# Side-chain variants of a minibinder against a Dorea trigger factor domain protein

The target is a trigger factor C-terminal domain-containing protein from Dorea, and the sequence here may cover just one domain of it.

Target sequence: MAPKESAADTRRYFLQTAFLQKAVEASKIKVSKKEAEKWAQKMMRAMDRQLANNGEDFEKYYEGTGTTEKELMDEFIKEAEKQLKSRMVLYEIAREQNILEH

The site is almost entirely helical. It offers hydrophobic side chains, including Trp39, Met43, Met47, Leu51 and Phe76, alongside charged ones such as Arg49, Glu56, Glu75, Glu79 and Arg87. The binder, a 76-residue minibinder, meets it with helices 1 and 3.

Starting binder: DEEVEREFEEIYQELLAIARALALYGGTREEAEEAMEKVKAFLRAVAEVKEGLPEIWKKFRHRGMMLLAMLAPLLD

Computed backbone of the complex, before any changes:
């Protein structure tokens, strides 16, 4: 695994993600649980489609893992909450940057 | 063993940062496909320790599938 043209992109992603994650951890912004659930369902449906394209289905995924469908959905919801909160924090940072420039 | 877990953790953190960056900042379909292939390769490497290191396998298989779910909407 040697993505030559993405080495600089990989480093940029690490720096951007680490900075944003610190800002998200400090933020008190609350995220709609219903919006997080909707996004999590979209991720699960998209994953099912990707697995089906490879000749796998959702049931085959669970046969070998010991992970239940409920546990996986709970983790999708947690990741969806993080993604939504990150988007809100990024928007707030962009607003603050615009204010400071004035 | 601890060295295997440490190596998987490092790879996972790199792929997680990539997946989150693509989901948040956007990217091309080609970038998402490349990241997905890396996640699938990671899952294959994790599957090789299923019998010898089942707790590490269980932990990182779950994490690999979460990465897959994060990238999948970008390929729709």
């Amino acid at each position: 695994m040697a993505p030559k043209e993405s080495a600089a992109d990989t480093r940029r992603y690490f720096l951007q993600t680490a900075f944003l994650q610190k800002a998200v951890e400090a933020s008190k912004i609350k995220v709609s649980k219903k919006e997080a659930e909707k996004w999590a369902q979209k991720m699960m449906r998209a994953m099912d489609r990707q697995l089906a394209n490879n000749g796998e289905d959702f049931e085959k995924y669970y046969e070998g893992t010991g992970t239940t469908e409920k546990e996986l959905m709970d983790e999708f919801i947690k990741e969806a909450e993080k993604q939504l909160k990150s988007r809100m924090v990024l928007y707030e940072i962009a607003r603050e940057q615009n204010i400071l420039e004035h | 063993d601890e060295e295997v877990e440490r190596e998987f953790e490092e790879i996972y953190q790199e792929l997680l940062a990539i997946a989150r960056a693509l989901a948040l900042y956007g990217g091309t379909r080609e970038e998402a496909e490349e990241a997905m292939e890396k996640v699938k390769a990671f899952l294959r490497a994790v599957a090789e320790v299923k019998e010898g290191l089942p707790e590490i396998w269980k932990k990182f298989r779950h994490r690999g599938m979460m990465l897959l779910a994060m990238l999948a909407p970008l390929l729709d």

The structures are computed rather than measured, so every effect on binding is a prediction. Each variant is made from and compared with the working design, meaning the best so far.

## 1. Tryptophan 57 to tyrosine

The tyrosine 57 variant is predicted to be no different from the starting design in binding. On binder helix 3, Trp57 lies against target Gly64, whereas the smaller tyrosine finds no lasting partner. Binder Ala69 and Ala72 also lose touch with target Met47 and Ala46, respectively. These contacts appear to be worth little, but with nothing gained, Trp57 stays.

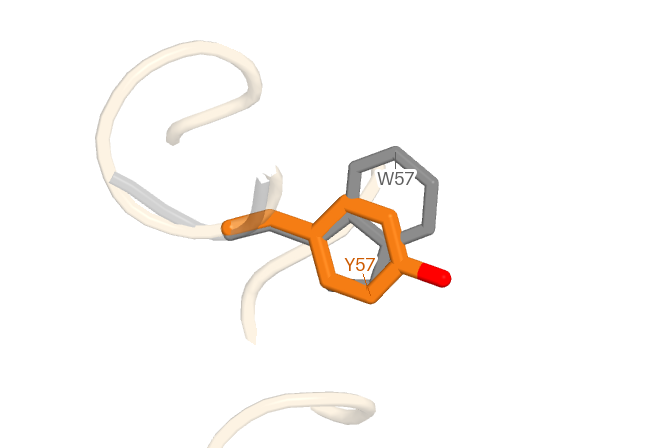
Tryptophan 57 to tyrosine, with the old binder laid onto the new pose, the old side chain gray and the new one orange; target residues, blue in the close-ups, are too distant to be drawn here. The close-ups each come from a single predicted structure, whose polar contacts are dashed; the discussion ignores those that don't recur across predictions.

## 2. Leucine 24 to valine

The valine 24 variant is predicted to bind the target more avidly than the working design. Leu24, on binder helix 1, reaches target Leu20, Ser86, Arg87 and Leu90, while valine keeps only Ser86 and Arg87. Its neighbors gain, however: binder Ala23 meets target Gln83, and binder Tyr25 hydrogen-bonds to the backbone of target Gln16. The shorter side chain probably lets the helix seat better. Val24 is carried forward.

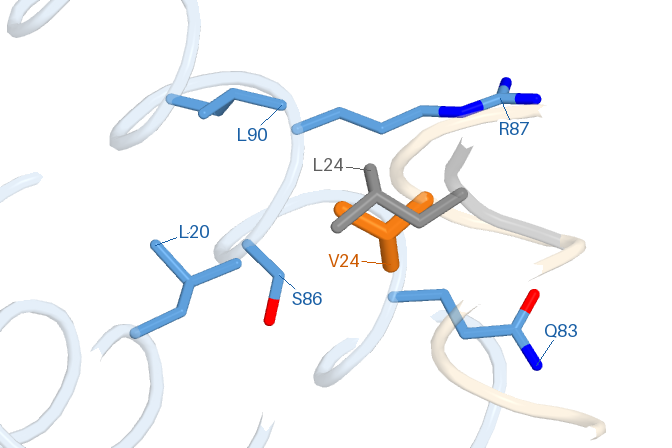
Leucine 24 to valine, with target Leu20, Gln83, Ser86, Arg87 and Leu90.

## 3. Methionine 66 to alanine

Here alanine at 66 keeps predicted binding steady. Met66 extends from binder helix 3 onto target Glu75 and Phe76, which alanine only grazes, and the backbone of binder Ala23 loses a hydrogen bond to target Arg87. Methionine against an aromatic ring often packs well, yet this one seems dispensable. The working design keeps Met66.

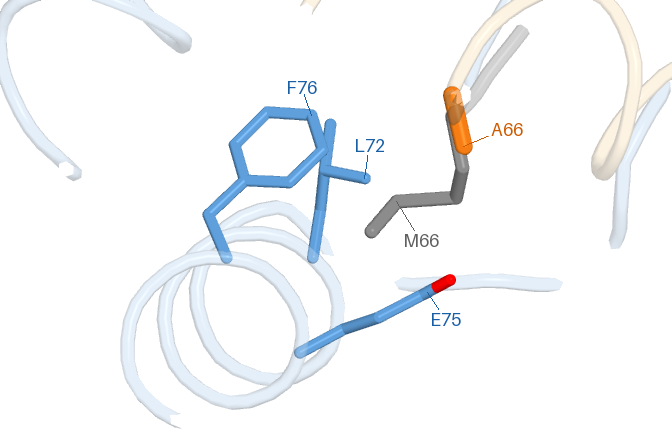
Methionine 66 to alanine, with target Leu72, Glu75 and Phe76.

## 4. Alanine 21 to methionine

The change to methionine at 21 seems to do nothing for modeled binding. Either residue rests against target Tyr13 from binder helix 1, so the added length finds no new partner. Binder Val24 picks up target Gln83 and binder His62 picks up target Tyr61, without evident benefit. Ala21 stays.

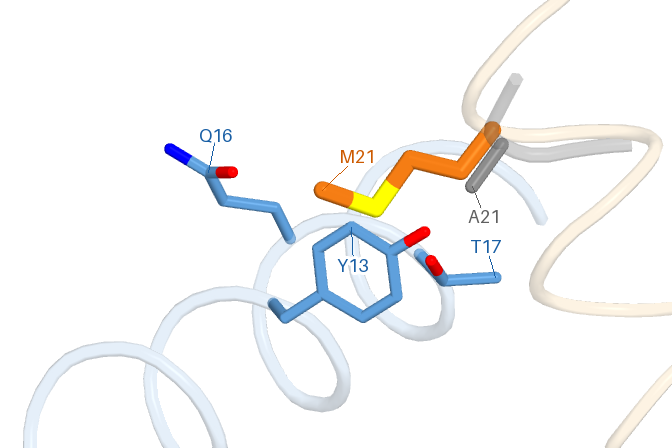
Alanine 21 to methionine, with target Tyr13, Gln16 and Thr17.

## 5. Tyrosine 25 to phenylalanine

The phenylalanine 25 variant is computed to match the working design in binding. Removing the hydroxyl from this helix 1 residue removes its hydrogen bond to the backbone of target Gln16, while the ring still lies against target Gln16, Leu20 and Leu90. The bond may only just repay the cost of taking the hydroxyl out of water. Tyr25 is retained.

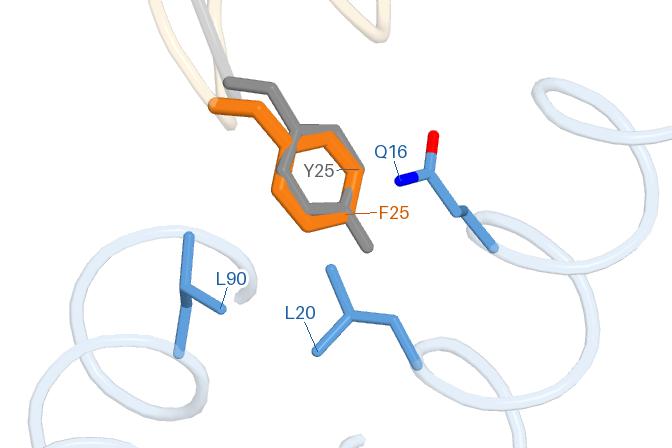
Tyrosine 25 to phenylalanine, with target Gln16, Leu20 and Leu90.

## 6. Alanine 23 to isoleucine

The isoleucine 23 variant is expected to bind less avidly than the working design. At this helix 1 position, both residues touch target Gln83 and hydrogen-bond through their backbone to target Arg87, so the contacts do not explain the loss. A bulky, beta-branched side chain may simply sit less comfortably in this part of the helix. Ala23 stays.

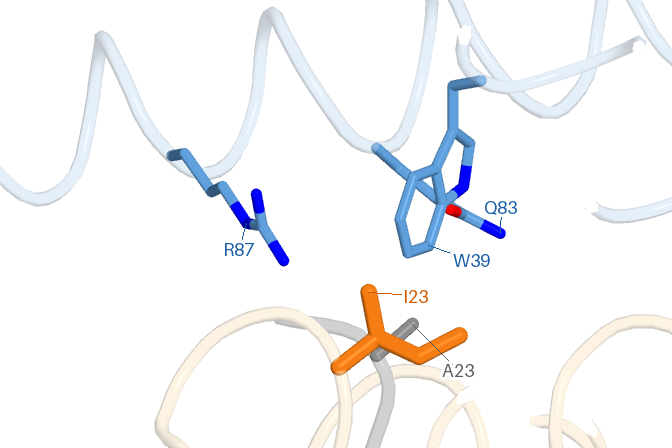
Alanine 23 to isoleucine, with target Trp39, Gln83 and Arg87.

## 7. Tyrosine 25 to valine

Here valine at 25 leaves computed binding level. The tyrosine's hydrogen bond and its packing against target Gln16 and Leu20 disappear, leaving a glancing touch on Leu90, while binder Val24 gains target Gln83. Either the ring contributes little or the neighbor's adjustment makes up for it. The working design keeps Tyr25.

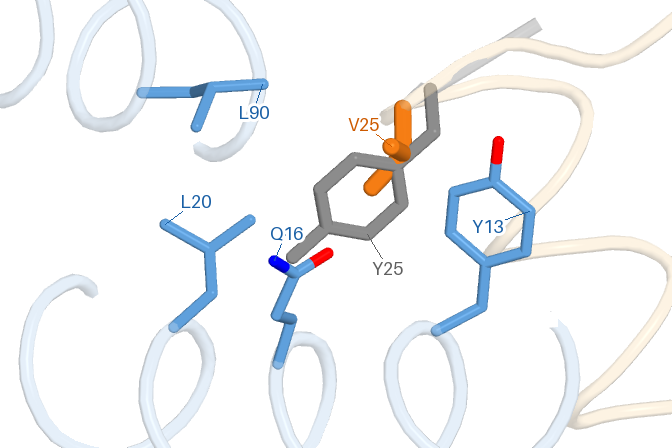
Tyrosine 25 to valine, with target Tyr13, Gln16, Leu20 and Leu90.

## 8. Aspartate 76 to lysine

Switching to lysine at 76 appears to make no difference to predicted binding. Asp76, the binder's last residue, lies beyond helix 3 and only brushes target Arg49 in the current model. Lysine holds no stable contact at all. Tolerance of a charge reversal suggests a mobile, solvated terminus. Asp76 stays.

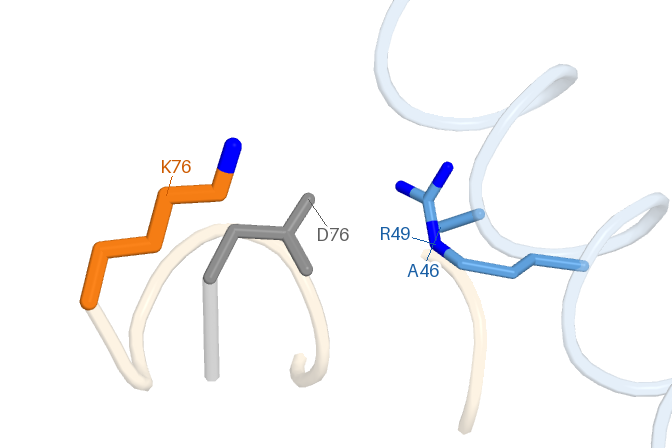
Aspartate 76 to lysine, with target Ala46 and Arg49.

## 9. Alanine 17 to tyrosine

The tyrosine 17 variant is modeled as neither a stronger nor a weaker binder than the working design. From binder helix 1, Ala17 touches target Phe14. Tyrosine spreads across target Tyr13, Phe14 and Thr17 and hydrogen-bonds to the Tyr13 backbone. Meanwhile the backbone hydrogen bond between binder Ala23 and target Arg87 is lost. The broader contact brings no net advantage, and Ala17 is retained.

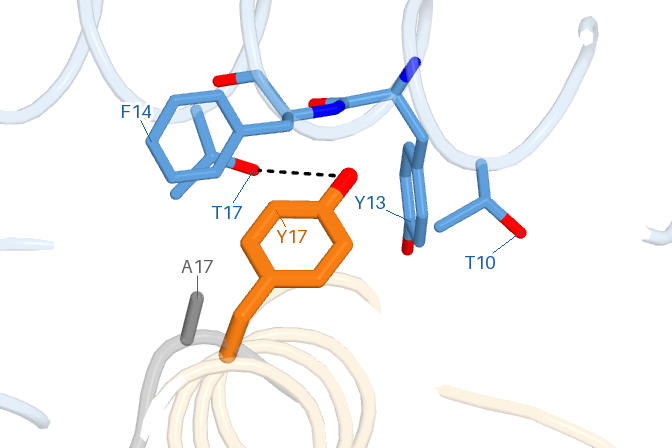
Alanine 17 to tyrosine, with target Thr10, Tyr13, Phe14 and Thr17.

## 10. Proline 73 to alanine

The alanine 73 variant is predicted to bind more avidly than the working design. Pro73, late in binder helix 3, contacts target Trp39, Met43 and Ala46, and alanine keeps Trp39 and Met43. Binder His62 gains target Tyr61 and binder Ala72 gains target Gln50, although binder Met65 leaves target Met47. Proline has no amide hydrogen to give to a helix, so alanine plausibly allows a more regular turn while remaining small and nonpolar. Ala73 joins Val24 in the working design.

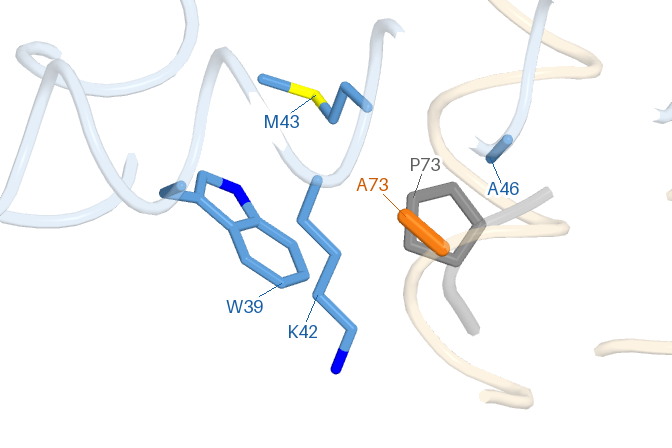
Proline 73 to alanine, with target Trp39, Lys42, Met43 and Ala46.

## 11. Alanine 69 to tyrosine

Here tyrosine at 69 lowers predicted binding sharply. Ala69 sets its methyl group against target Met47 and Phe76. Tyrosine keeps both and reaches target Leu72, but contacts shift along binder helix 3: Arg61 loses its salt bridge to target Glu56, Met65 leaves target Leu51, Leu68 trades target Gln50 for Met47, and Ala72 gains target Ala46. The likely reading is that the ring is too large and pushes the helix out of place. Ala69 stays.

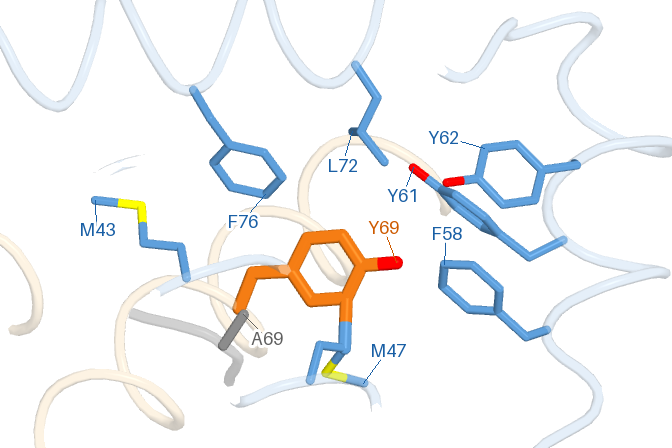
Alanine 69 to tyrosine, with target residues including Met43, Met47, Leu72 and Phe76.

## 12. Aspartate 76 to asparagine

The mutation to asparagine at 76 seems to leave modeled binding unchanged. In the present working design, Asp76 does form a salt bridge with target Arg49. The neutral amide gives this up and merely skims target Lys42. Together with the lysine result, this argues that the terminal charge matters little. Asp76 is retained.

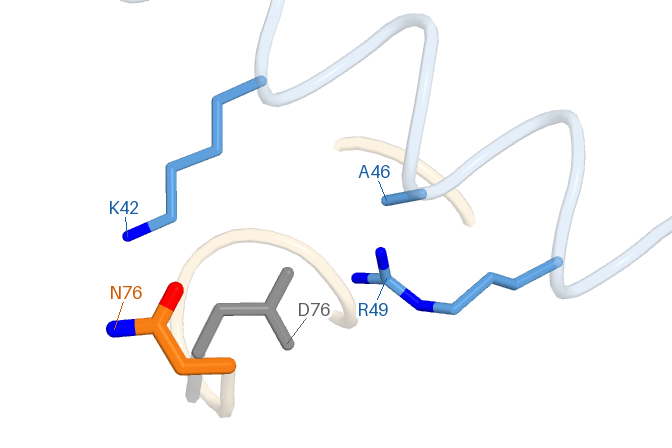
Aspartate 76 to asparagine, with target Lys42, Ala46 and Arg49.

## 13. Leucine 68 to phenylalanine

The phenylalanine 68 variant is predicted to be a weaker binder than the working design. Leu68, on binder helix 3, leans on target Gln50. Phenylalanine also reaches target Met47, as binder Met65 now does, but binder His62 parts from target Tyr61 and binder Ala72 from target Gln50. The rigid ring may win its own contact at the expense of the helix's overall fit. Leu68 stays.

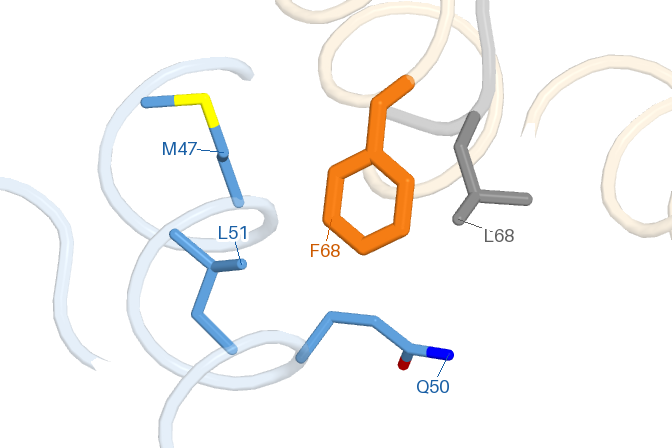
Leucine 68 to phenylalanine, with target Met47, Gln50 and Leu51.

## 14. Glutamine 13 to methionine

The methionine 13 variant is expected to bind about as well as the working design. Neither side chain at this position on binder helix 1 makes a persistent contact with the target, so the added hydrophobic surface apparently has nothing there to bury against. Gln13 is kept.

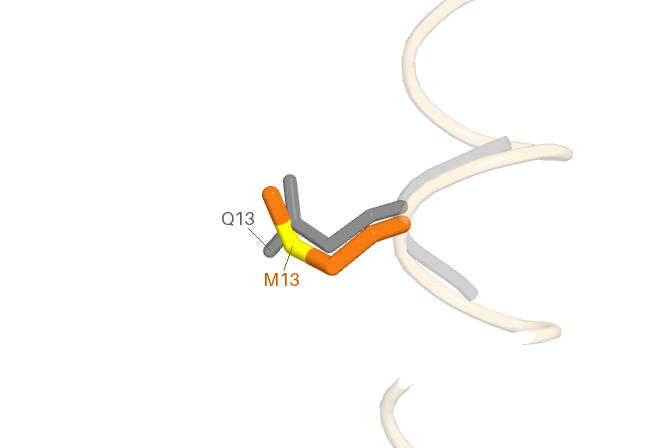
Glutamine 13 to methionine, with no target residue near enough to be drawn.

## 15. Tyrosine 25 to tryptophan

Here tryptophan at 25 holds computed binding steady. Binder Tyr25 currently contacts target Gln16 and Leu90. The indole keeps those and adds Leu20, but lacks the hydrogen bond to the Gln16 backbone, and binder Val24 gains target Gln83. With phenylalanine, valine and tryptophan all matching tyrosine, the position looks tolerant of size among largely nonpolar residues. Tyr25 stays.

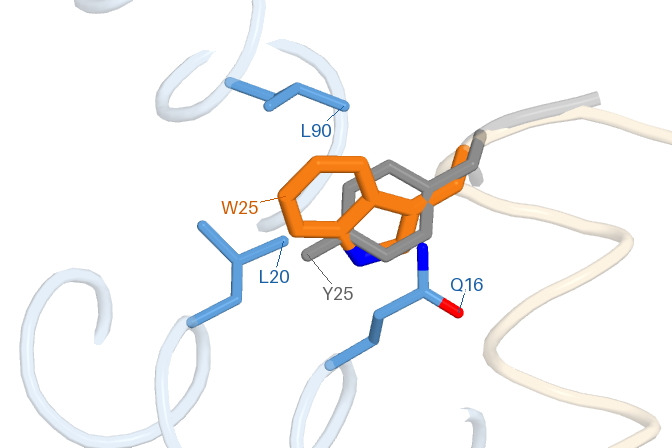
Tyrosine 25 to tryptophan, with target Gln16, Leu20 and Leu90.

## 16. Leucine 68 to alanine

Trimming residue 68 to alanine seems neither to help nor to hurt predicted binding. Leucine's contact with target Gln50 dwindles, and binder Ala72 loses Gln50 altogether. Binder Met65 leaves target Tyr61 but gains Met47 and a backbone hydrogen bond to Gln50, while binder Ala69 meets target Ala46. The interface appears to absorb a smaller residue here more readily than it does phenylalanine. Leu68 is retained.

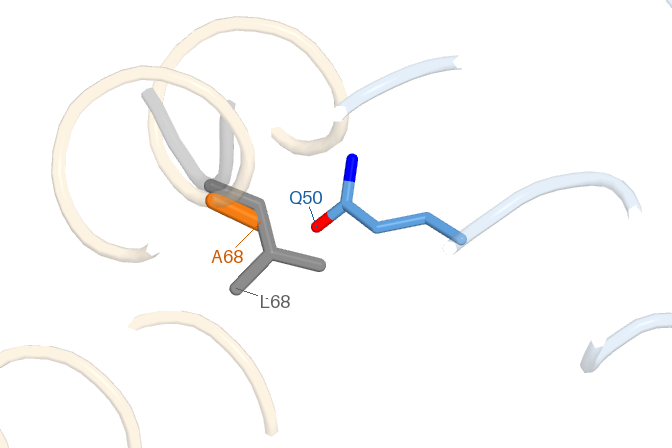
Leucine 68 to alanine, with target Gln50.

## 17. Lysine 38 to arginine

The arginine 38 variant is computed to be no different from the working design in binding. Lys38, on binder helix 2, has no settled target partner, whereas arginine lies against target Glu5 and forms a salt bridge with it. An ion pair so near the start of the target chain is probably exposed and flexible, which would limit its value. Lys38 stays.

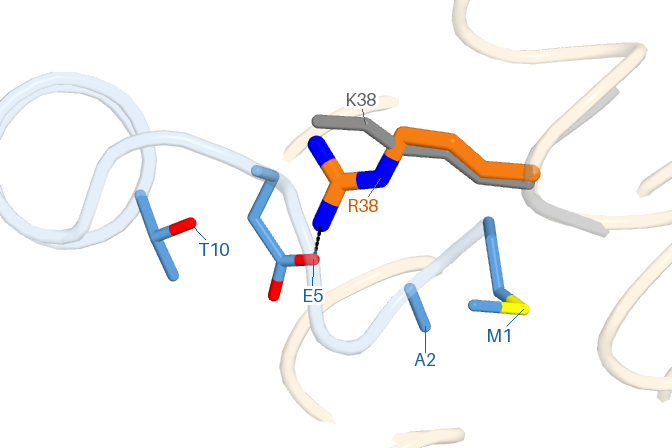
Lysine 38 to arginine, with target Met1, Ala2, Glu5 and Thr10.

## 18. Arginine 61 to tyrosine

The tyrosine 61 variant is predicted to bind more avidly than the working design. Arg61, on binder helix 3, forms a salt bridge with target Glu56 and rests on the target's own Tyr61. The new tyrosine holds Glu56 through a hydrogen bond, keeps target Tyr61 and adds target Thr65, although binder His62 no longer packs against target Tyr61. A rigid ring with a polar tip may suit this mixed patch by giving broader packing with less flexibility to lose. The mutation is carried forward.

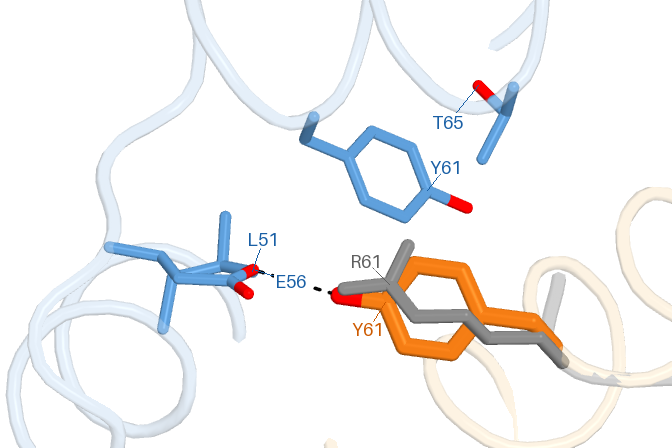
Arginine 61 to tyrosine, with target Leu51, Glu56, Tyr61 and Thr65.

## The final design

The best design combines leucine 24 to valine, proline 73 to alanine and arginine 61 to tyrosine. It is predicted to bind far better than the start, and its interface is modeled with confidence.

Final binder: DEEVEREFEEIYQELLAIARALAVYGGTREEAEEAMEKVKAFLRAVAEVKEGLPEIWKKFYHRGMMLLAMLAALLD

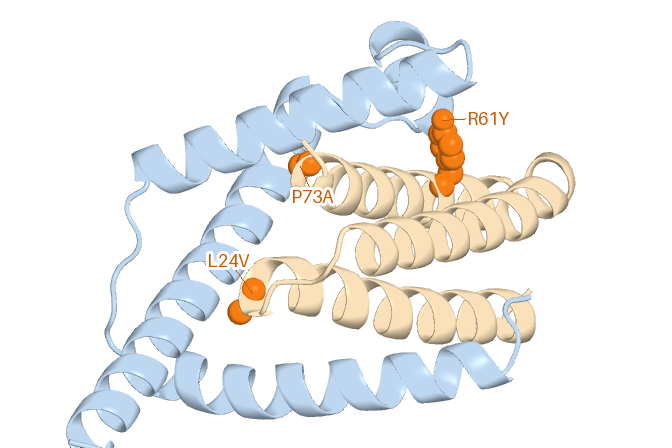
The whole final complex, with the target pale blue, the binder pale orange and the side chains that differ from the start as orange spheres.

## What this target wants from a binder

The predictions favor small side chains where binder helix 3 crosses the target's hydrophobic surface: Ala69 against target Met47 and Phe76, and Ala73 against target Trp39 and Met43. At binder position 61 they prefer tyrosine to arginine, with the ring against target Tyr61 and Thr65 and a hydrogen bond to Glu56. On helix 1 they again favor compact residues, with Ala23 at target Gln83 and Val24 at target Ser86 and Arg87.

The modeled interface also includes a salt bridge from binder Arg20 to target Glu79, hydrogen bonds from binder His62 to target Tyr61 and Glu75, and nonpolar packing by binder Met65, Met70 and Leu74. None of these binder residues is varied, so their individual worth is unknown. Binder positions 17, 21, 25, 57 and 66 touch the target but tolerate the substitutions tried.

The things to avoid, by these predictions, are tyrosine at binder position 69 above all, then phenylalanine at 68, isoleucine at 23 and proline at 73. Peripheral salt bridges from 38 or 76 add little. Overall, predicted binding seems to depend more on how well the two helices seat than on how far any one side chain reaches.